The target was an ANTAR domain-containing protein from Actinomycetota; the sequence used may represent only one domain. Its site was mostly helical, a nonpolar patch of leucines, valines and alanines bordered by arginines and other polar residues.

Target sequence: MAEVEVLRAGVLAALGEVGAGSGVDVVGRVCRACVRLLPVDGAAVSMMVDAGHREIVYASDAVSTALAELQFSLGEGPCFEAYVFGGPVLVPDLAAGSPPAWPVFAAEAAAQPVAALFTFPVQIGAVRVATLDTYRSTPGSLSPGELSTALQVADIAALALSGLRAGGGRWLDGDGRWMEGAGMRYREVHQATGMLIAHLDLPASAALARLRAYAFGHGRSLLEVAADIVAGRLRLDEAFGGDSP

The starting design was a three-helix minibinder of 71 residues: MTKREELLKRFEKILERIRKILEKYDPEDLEYPNESFLRLIGAVFEDMSEDEQERLVKAIEKAVDKYEASQ

The two are predicted to dock like this:
Amino acid sequence: MAEVEVLRAGVLAALGEVGAGSGVDVVGRVCRACVRLLPVDGAAVSMMVDAGHREIVYASDAVSTALAELQFSLGEGPCFEAYVFGGPVLVPDLAAGSPPAWPVFAAEAAAQPVAALFTFPVQIGAVRVATLDTYRSTPGSLSPGELSTALQVADIAALALSGLRAGGGRWLDGDGRWMEGAGMRYREVHQATGMLIAHLDLPASAALARLRAYAFGHGRSLLEVAADIVAGRLRLDEAFGGDSP
Amino acid sequence: MTKREELLKRFEKILERIRKILEKYDPEDLEYPNESFLRLIGAVFEDMSEDEQERLVKAIEKAVDKYEASQ
């Protein structure tokens, strides 16, 4: 179990190394792979820049662009639902049943050649950085295997968008801490974020932003700071504010 | 045989090595890597330039070699 996760981390590290210098190229490749491997007609990845603001990173086609822009201009849609709930929003038949929480988007999307929508959060730990939006012109569901593929596309997109390549050359050299303990170190980022949420009573995105700011200000990696927090080597009251006992 | 065909053959050998590793595990116990993951990596590989393909093949070989050496 742990051995297989190390192998997966090594393959992902290799993809990150090849994508050095252009995270946008990697996002484009995984979106094109998504369309090739899944029963979808288009895919797009859009970043959540701040409250309610989005930028399209890549869109495979004009319909994907239009759907992403529509959500941005309306301030509603499946990407906002996926962001709020932290899970996929799967609509196998847009014309069937009651629209979900985004009725204007659903009506406007139906004027496009769109019958099904599958939207996935793109996130590192608790922090949602983007969404992967897919559509198809005919109704239908994704199989469990197809869903697994889409979630893996979202994971690769998250690594490409992190603004930090996965350890750079350290990933490839096998000296990088990322490769030998990637799954454990991601858990430490999740744990440290949760500890900071509780300590400062912040939303998850704000807590991760504080963690990143601390790491940047001290010339340390996010993973190193997270490990120190989890291990108790870095005290939250001293590092992030002194009101707590 | 072209450079691209050589890289594809090397890449397919790497995928077979990974599949052999996966045979040690119950398919129901595997979240990653699984066959869906390998198909995704293959599709990404095919979309790459020859230079990128060569770098990816070398990097994944190194990762698989390191894993096998740790057994």

All structures and binding effects here were computed, and none of these binders was made or tested.

At the outset, the binder's second helix laid Phe37, Leu40, Ile41 and Val44 against the patch, while its Glu46, Asp47 and Glu52 paired with target Arg36, Arg32 and Arg29, respectively. Each mutant was compared with the parent, meaning the best design up to that point. All swaps were in the binder.

## Mutant 1: positions 37 and 40

In p.Phe37His + p.Leu40Phe, two central residues changed. Phe37 had packed on target Val11, Leu12 and Gln152, and Leu40 on target Leu37, Gln152, Val153 and Ile156. The mutant ranked worse and was dropped. It had no reliable modelled pose, so its contacts were unknown. Histidine may have been too polar for this surface, or phenylalanine too bulky for the space around position 40.

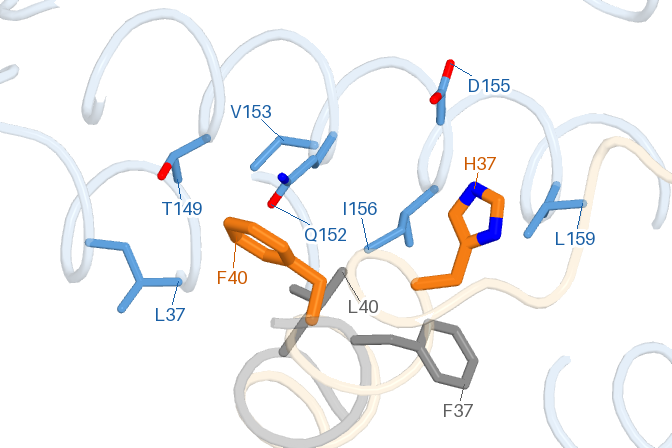
The p.Phe37His + p.Leu40Phe swaps near target Leu37, Gln152, Val153 and Ile156, with old side chains gray, new ones orange and target residues blue. These views use one predicted model apiece and draw its polar contacts as dashes; only those that persist from model to model count as bonds in the text.

## Mutant 2: positions 30, 33 and 37

Next came p.Leu30Lys + p.Pro33Asn + p.Phe37His. Leu30 had grazed target Val4, Pro33 had packed on it, and Phe37 had covered target Val11 and Leu12. The modelled interaction got weaker, and the starting design remained the parent. Again the binder could not be placed with confidence. Histidine 37 was common to both mutants, making it a suspect, though it was never tried alone.

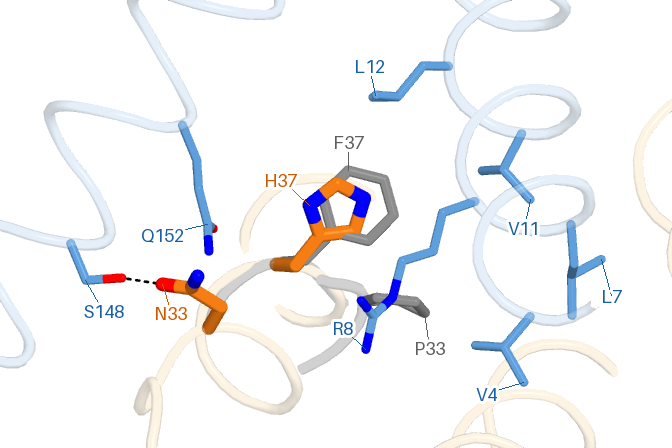
The p.Pro33Asn + p.Phe37His swaps beside target Val4, Val11, Leu12 and Gln152.

## Mutant 3: position 41

The single swap p.Ile41Thr replaced a residue that had packed on target Val11 and Leu15. This mutant was predicted to bind far more tightly and became the parent.

Thr41 kept only the Leu15 contact. Elsewhere, binder Ser36 gained a hydrogen bond to target Ser148 and binder Leu22 reached target Arg8, while the third helix lost some contacts with target Ala14 and Val18. Threonine is branched like isoleucine but smaller, so it may have let the binder settle differently. The local contacts alone did not explain so large a gain.

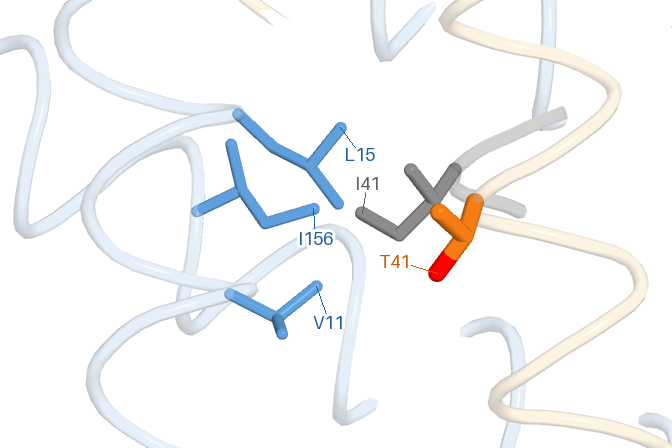
The p.Ile41Thr swap next to target Val11, Leu15 and Ile156.

## Mutant 4: position 67

With p.Tyr67Phe, a hydroxyl was removed from a third-helix ring that had rested on target Glu3, Val4 and Leu7. The result ranked far worse and was discarded. Phe67 still touched Glu3 and Leu7 but not Val4, and the distant bond from binder Ser36 to target Ser148 disappeared. No hydrogen bond had been assigned to the tyrosine, so the size of the drop had no clear explanation.

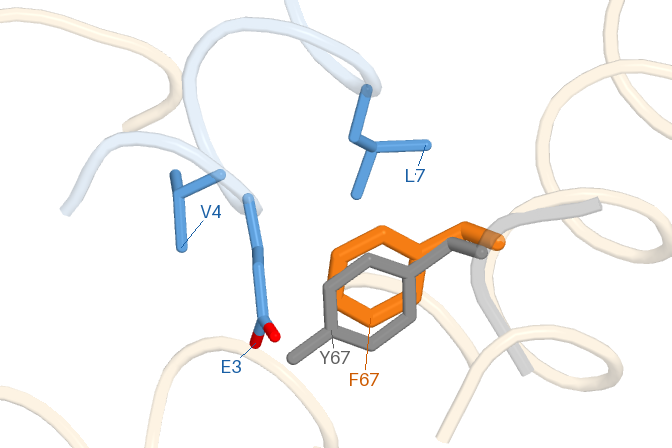
The p.Tyr67Phe swap against target Glu3, Val4 and Leu7.

## Mutant 5: positions 43 and 47

The pair p.Ala43Tyr + p.Asp47His altered the end of the second helix. Ala43 had packed on target Leu37, while Asp47 had lain against target Arg29 and formed a salt bridge with Arg32. Predicted binding was much weaker, so the parent stayed. No dependable pose emerged. A large ring might not have fitted in alanine's place, and histidine gave up a negative charge beside the arginines; either could have been responsible.

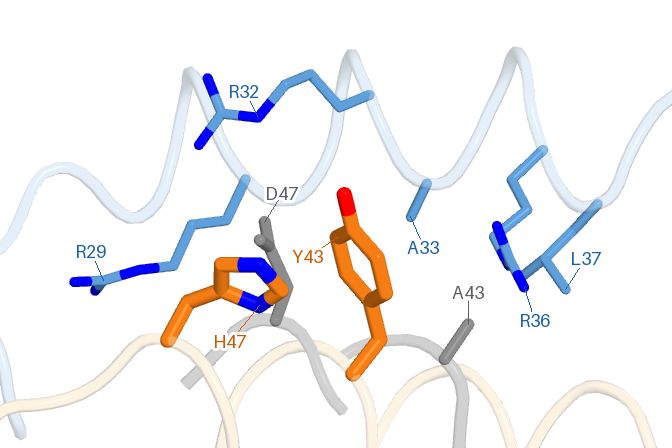
The p.Ala43Tyr + p.Asp47His swaps among target Arg29, Arg32, Arg36 and Leu37.

## Mutant 6: positions 30, 63 and 70

In p.Leu30Met + p.Ala63Gln + p.Ser70Pro, all three original residues had made only glancing contact: Leu30 with target Val4, Glu5 and Arg8, Ala63 with target Leu7, and Ser70 with target Glu3. The ranking hardly moved, and the swaps were not kept. Met30 and Pro70 had no consistent partners, and Gln63 merely brushed target Leu7 and Gly10. Probably little had been given up or added.

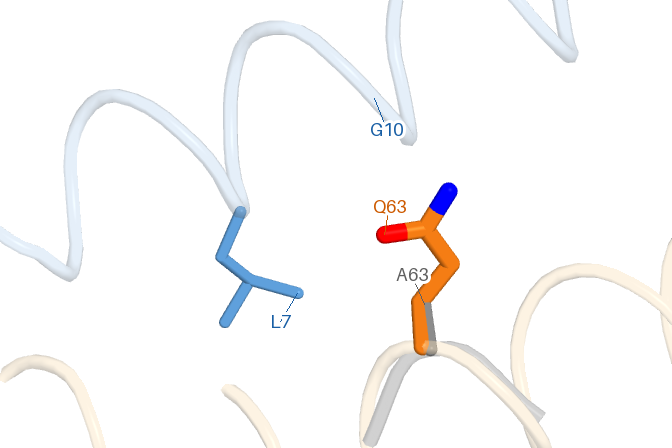
The p.Ala63Gln swap near target Leu7 and Gly10, with the old binder overlaid on the new pose.

## Mutant 7: positions 30, 36 and 52

This mutant carried p.Leu30Arg + p.Ser36Leu + p.Glu52His. Leu30 had sat at the fringe, Ser36 had hydrogen-bonded to target Ser148 and Gln152, and Glu52 had touched target Gly19 and paired with Arg29. The modelled interaction got far weaker, and the mutant was set aside. Without a trustworthy pose, the possible causes could not be separated: a positive charge near target Arg8, crowding at position 36, or loss of the acid facing Arg29.

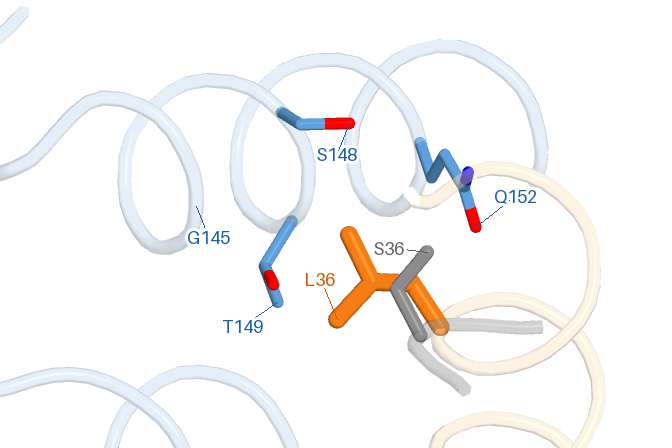
The p.Ser36Leu swap beside target Gly145, Ser148, Thr149 and Gln152.

## Mutant 8: positions 33 and 67

The swaps were p.Pro33Glu + p.Tyr67Phe. In this parent, Pro33 had packed on target Ser148, and Tyr67 on target Glu3, Val4 and Leu7. The mutant ranked about level with the parent, which was retained. Glu33 kept the Ser148 contact and added a backbone hydrogen bond with target Gln152, while Phe67 kept the tyrosine's partners. Either Glu33 compensated, or the earlier penalty for phenylalanine depended on small differences in pose.

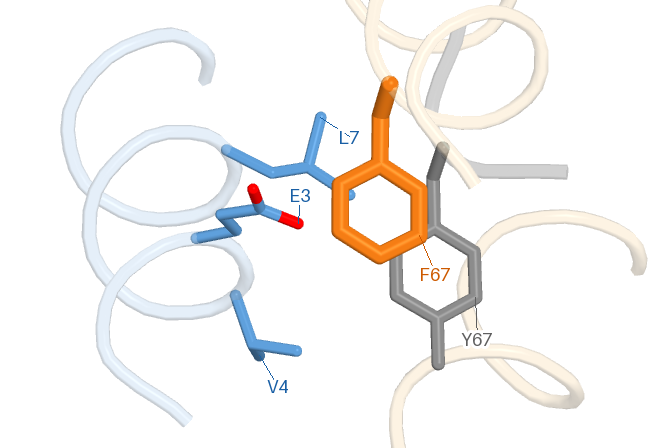
The p.Tyr67Phe swap from this double mutant, with target Glu3, Val4 and Leu7.

## Mutant 9: positions 29, 36 and 52

Three side chains were shortened in p.Asp29Ser + p.Ser36Ala + p.Glu52Asp. Asp29 had touched target Met1, Ser36 had bonded to target Ser148 and Gln152, and Glu52 had paired with target Arg29. Predicted binding was essentially unchanged, and nothing was carried forward.

Ser29 had no stable contact and Ala36 only skimmed the target, but Asp52 preserved the salt bridge. Set beside mutant 7, this suggested that the serine's hydrogen bonds were dispensable, and that small size at 36 or negative charge at 52 might matter more.

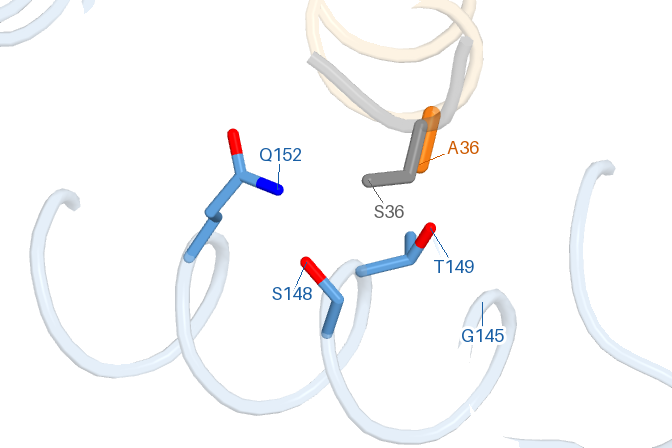
The p.Ser36Ala swap facing target Gly145, Ser148, Thr149 and Gln152.

## Mutant 10: positions 37 and 63

Two leucines were introduced by p.Phe37Leu + p.Ala63Leu. Phe37 had packed on target Arg8, Val11, Leu12 and Gln152, whereas Ala63 had scarcely reached target Leu7. This mutant ranked better and took over as parent.

The binder's new Leu37 held on to Arg8, Val11 and Leu12, and its Leu63 packed on target Gly10 and Val11. Binder Ser36 also settled against target Ser148 and Thr149. Plausibly, position 37 needed nonpolar character more than a ring, and the longer residue at 63 filled space over the glycine. Neither swap was tested alone.

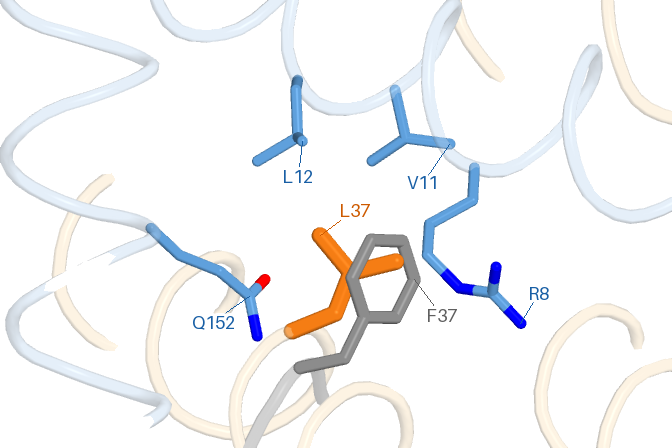
The p.Phe37Leu swap among target Arg8, Val11, Leu12 and Gln152.

## Mutant 11: position 67

On the new parent, p.Tyr67Phe again changed the ring lying on target Glu3, Val4 and Leu7. The modelled interaction stayed about as strong, and tyrosine was kept. Phe67 retained Glu3 and Val4 but lost Leu7. The hydroxyl thus seemed not to be a general requirement, although removing it had never brought a gain.

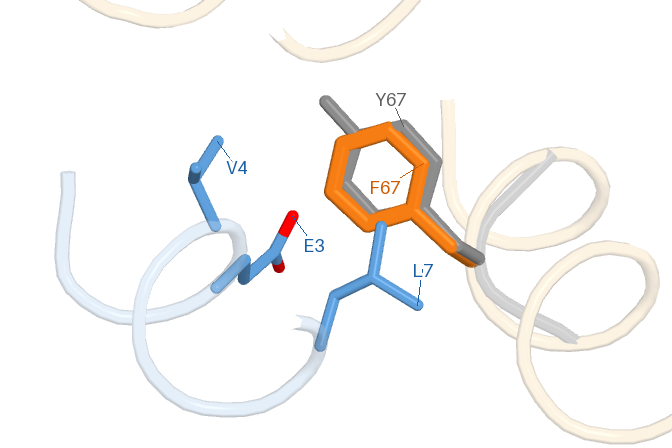
The p.Tyr67Phe swap by target Glu3, Val4 and Leu7, with the old binder superimposed on the new pose.

## Mutant 12: positions 43 and 63

Before p.Ala43Asp + p.Leu63Met, Ala43 had packed on target Ala33 and Leu37 and made a backbone hydrogen bond with Arg36; Leu63 had covered target Gly10 and Val11. No clear change in rank followed, so the parent stood.

Asp43 formed a salt bridge with target Arg36, as did binder Asp47, but binder Glu46 lost its own. Met63 touched only Gly10. The arginine appeared to have exchanged partners with little net benefit.

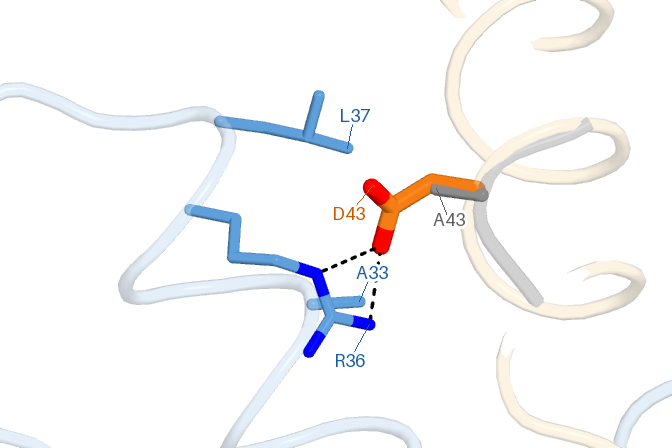
The p.Ala43Asp swap near target Ala33, Arg36 and Leu37, with the old binder laid over the new pose.

## Mutant 13: position 33

Here p.Pro33Glu was tried alone. In this parent, Pro33 had a backbone hydrogen bond with target Gln152. The mutant was predicted to bind about as tightly and was not adopted. Glu33 made the same bond and nothing further, suggesting that the side chain mattered little.

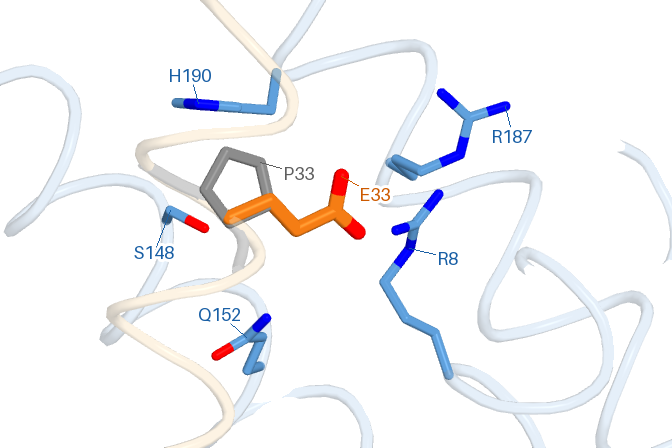
The p.Pro33Glu swap with target Arg8, Ser148 and Gln152, the old binder overlaid on the new pose.

## Mutant 14: positions 34, 46 and 52

The combination p.Asn34Leu + p.Glu46Asp + p.Glu52Lys changed residues that each faced a target arginine. Asn34 had hydrogen-bonded to Arg8, Glu46 had paired with Arg36, and Glu52 had paired with Arg29 while touching target Val18 and Gly19. The mutant ranked far below the parent and was abandoned. Its pose was uncertain. Repulsion between Lys52 and target Arg29 was a likely contributor, but the lost Asn34 bond or the shorter acid at 46 could also have counted.

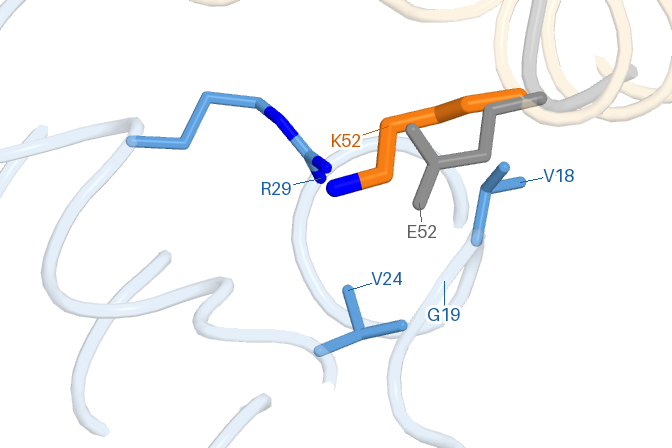
The p.Glu52Lys swap near target Val18, Gly19 and Arg29, with the mutant laid onto the parent's pose.

## Mutant 15: positions 22, 33 and 67

In p.Leu22Phe + p.Pro33Glu + p.Tyr67Trp, Leu22 had lightly touched target Val4 and Arg8, Pro33 had a backbone bond with target Gln152, and Tyr67 had packed on target Glu3, Val4 and Leu7. The modelled interaction got stronger, and all three swaps were kept.

Phe22 packed on Val4, while Trp67 retained the tyrosine's partners and added a hydrogen bond to the Glu3 backbone. Binder Asp26 gained contact with Val4 and a salt bridge to Arg8. Glu33 kept the same backbone bond and had been neutral alone, so the larger rings were the likelier source of the gain, individually or together.

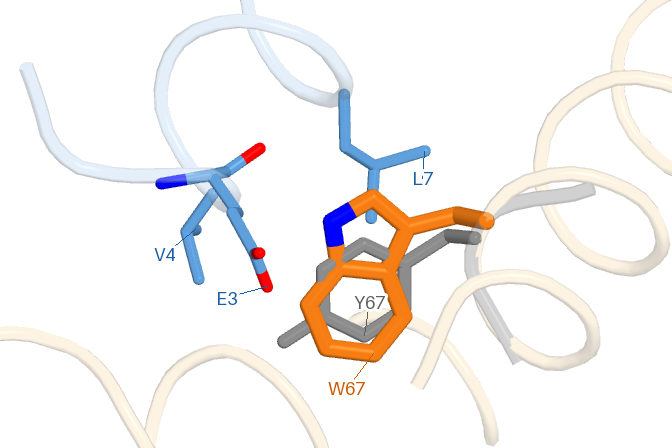
The p.Tyr67Trp swap against target Glu3, Val4 and Leu7.

## What the predictions favored

Mutant 15 was the best design overall. It differed from the start by p.Leu22Phe + p.Pro33Glu + p.Phe37Leu + p.Ile41Thr + p.Ala63Leu + p.Tyr67Trp, ranked far better, and had a confidently modelled interface.

Final sequence: MTKREELLKRFEKILERIRKIFEKYDPEDLEYENESLLRLTGAVFEDMSEDEQERLVKAIEKLVDKWEASQ

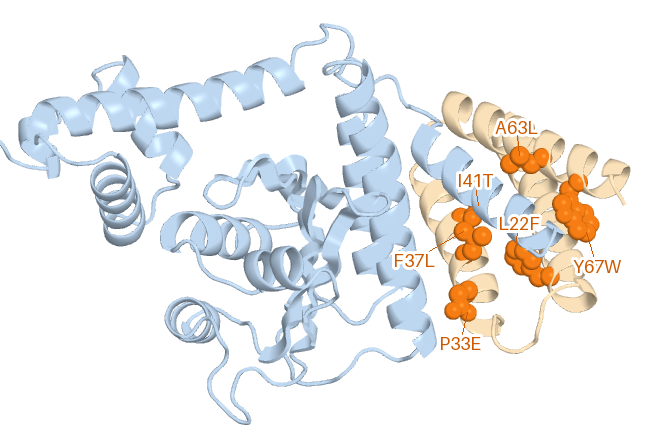
The final complex, with the target pale blue, the binder pale orange and side chains that differ from the start as orange spheres.

The predictions favored a largely nonpolar center, with binder Leu37 over target Val11 and Leu12, Leu40 against target Val153 and Ile156, and Val44 and Leu56 around target Leu15. The smaller threonine at 41 was the only gain traced to a single swap. Leucine at 63 and large aromatics at 22 and 67, covering the target's first helix, belonged to improved combinations.

At the rim, the favored designs kept acids at binder positions 26, 46, 47 and 52, facing target Arg8, Arg36, Arg32 and Arg29, and a small residue at 36. Choices to avoid, all inferred from combined swaps, were histidine at 37, bulkier residues at 36, 40 or 43, positive charge at 30, and loss of the acid at 47 or 52.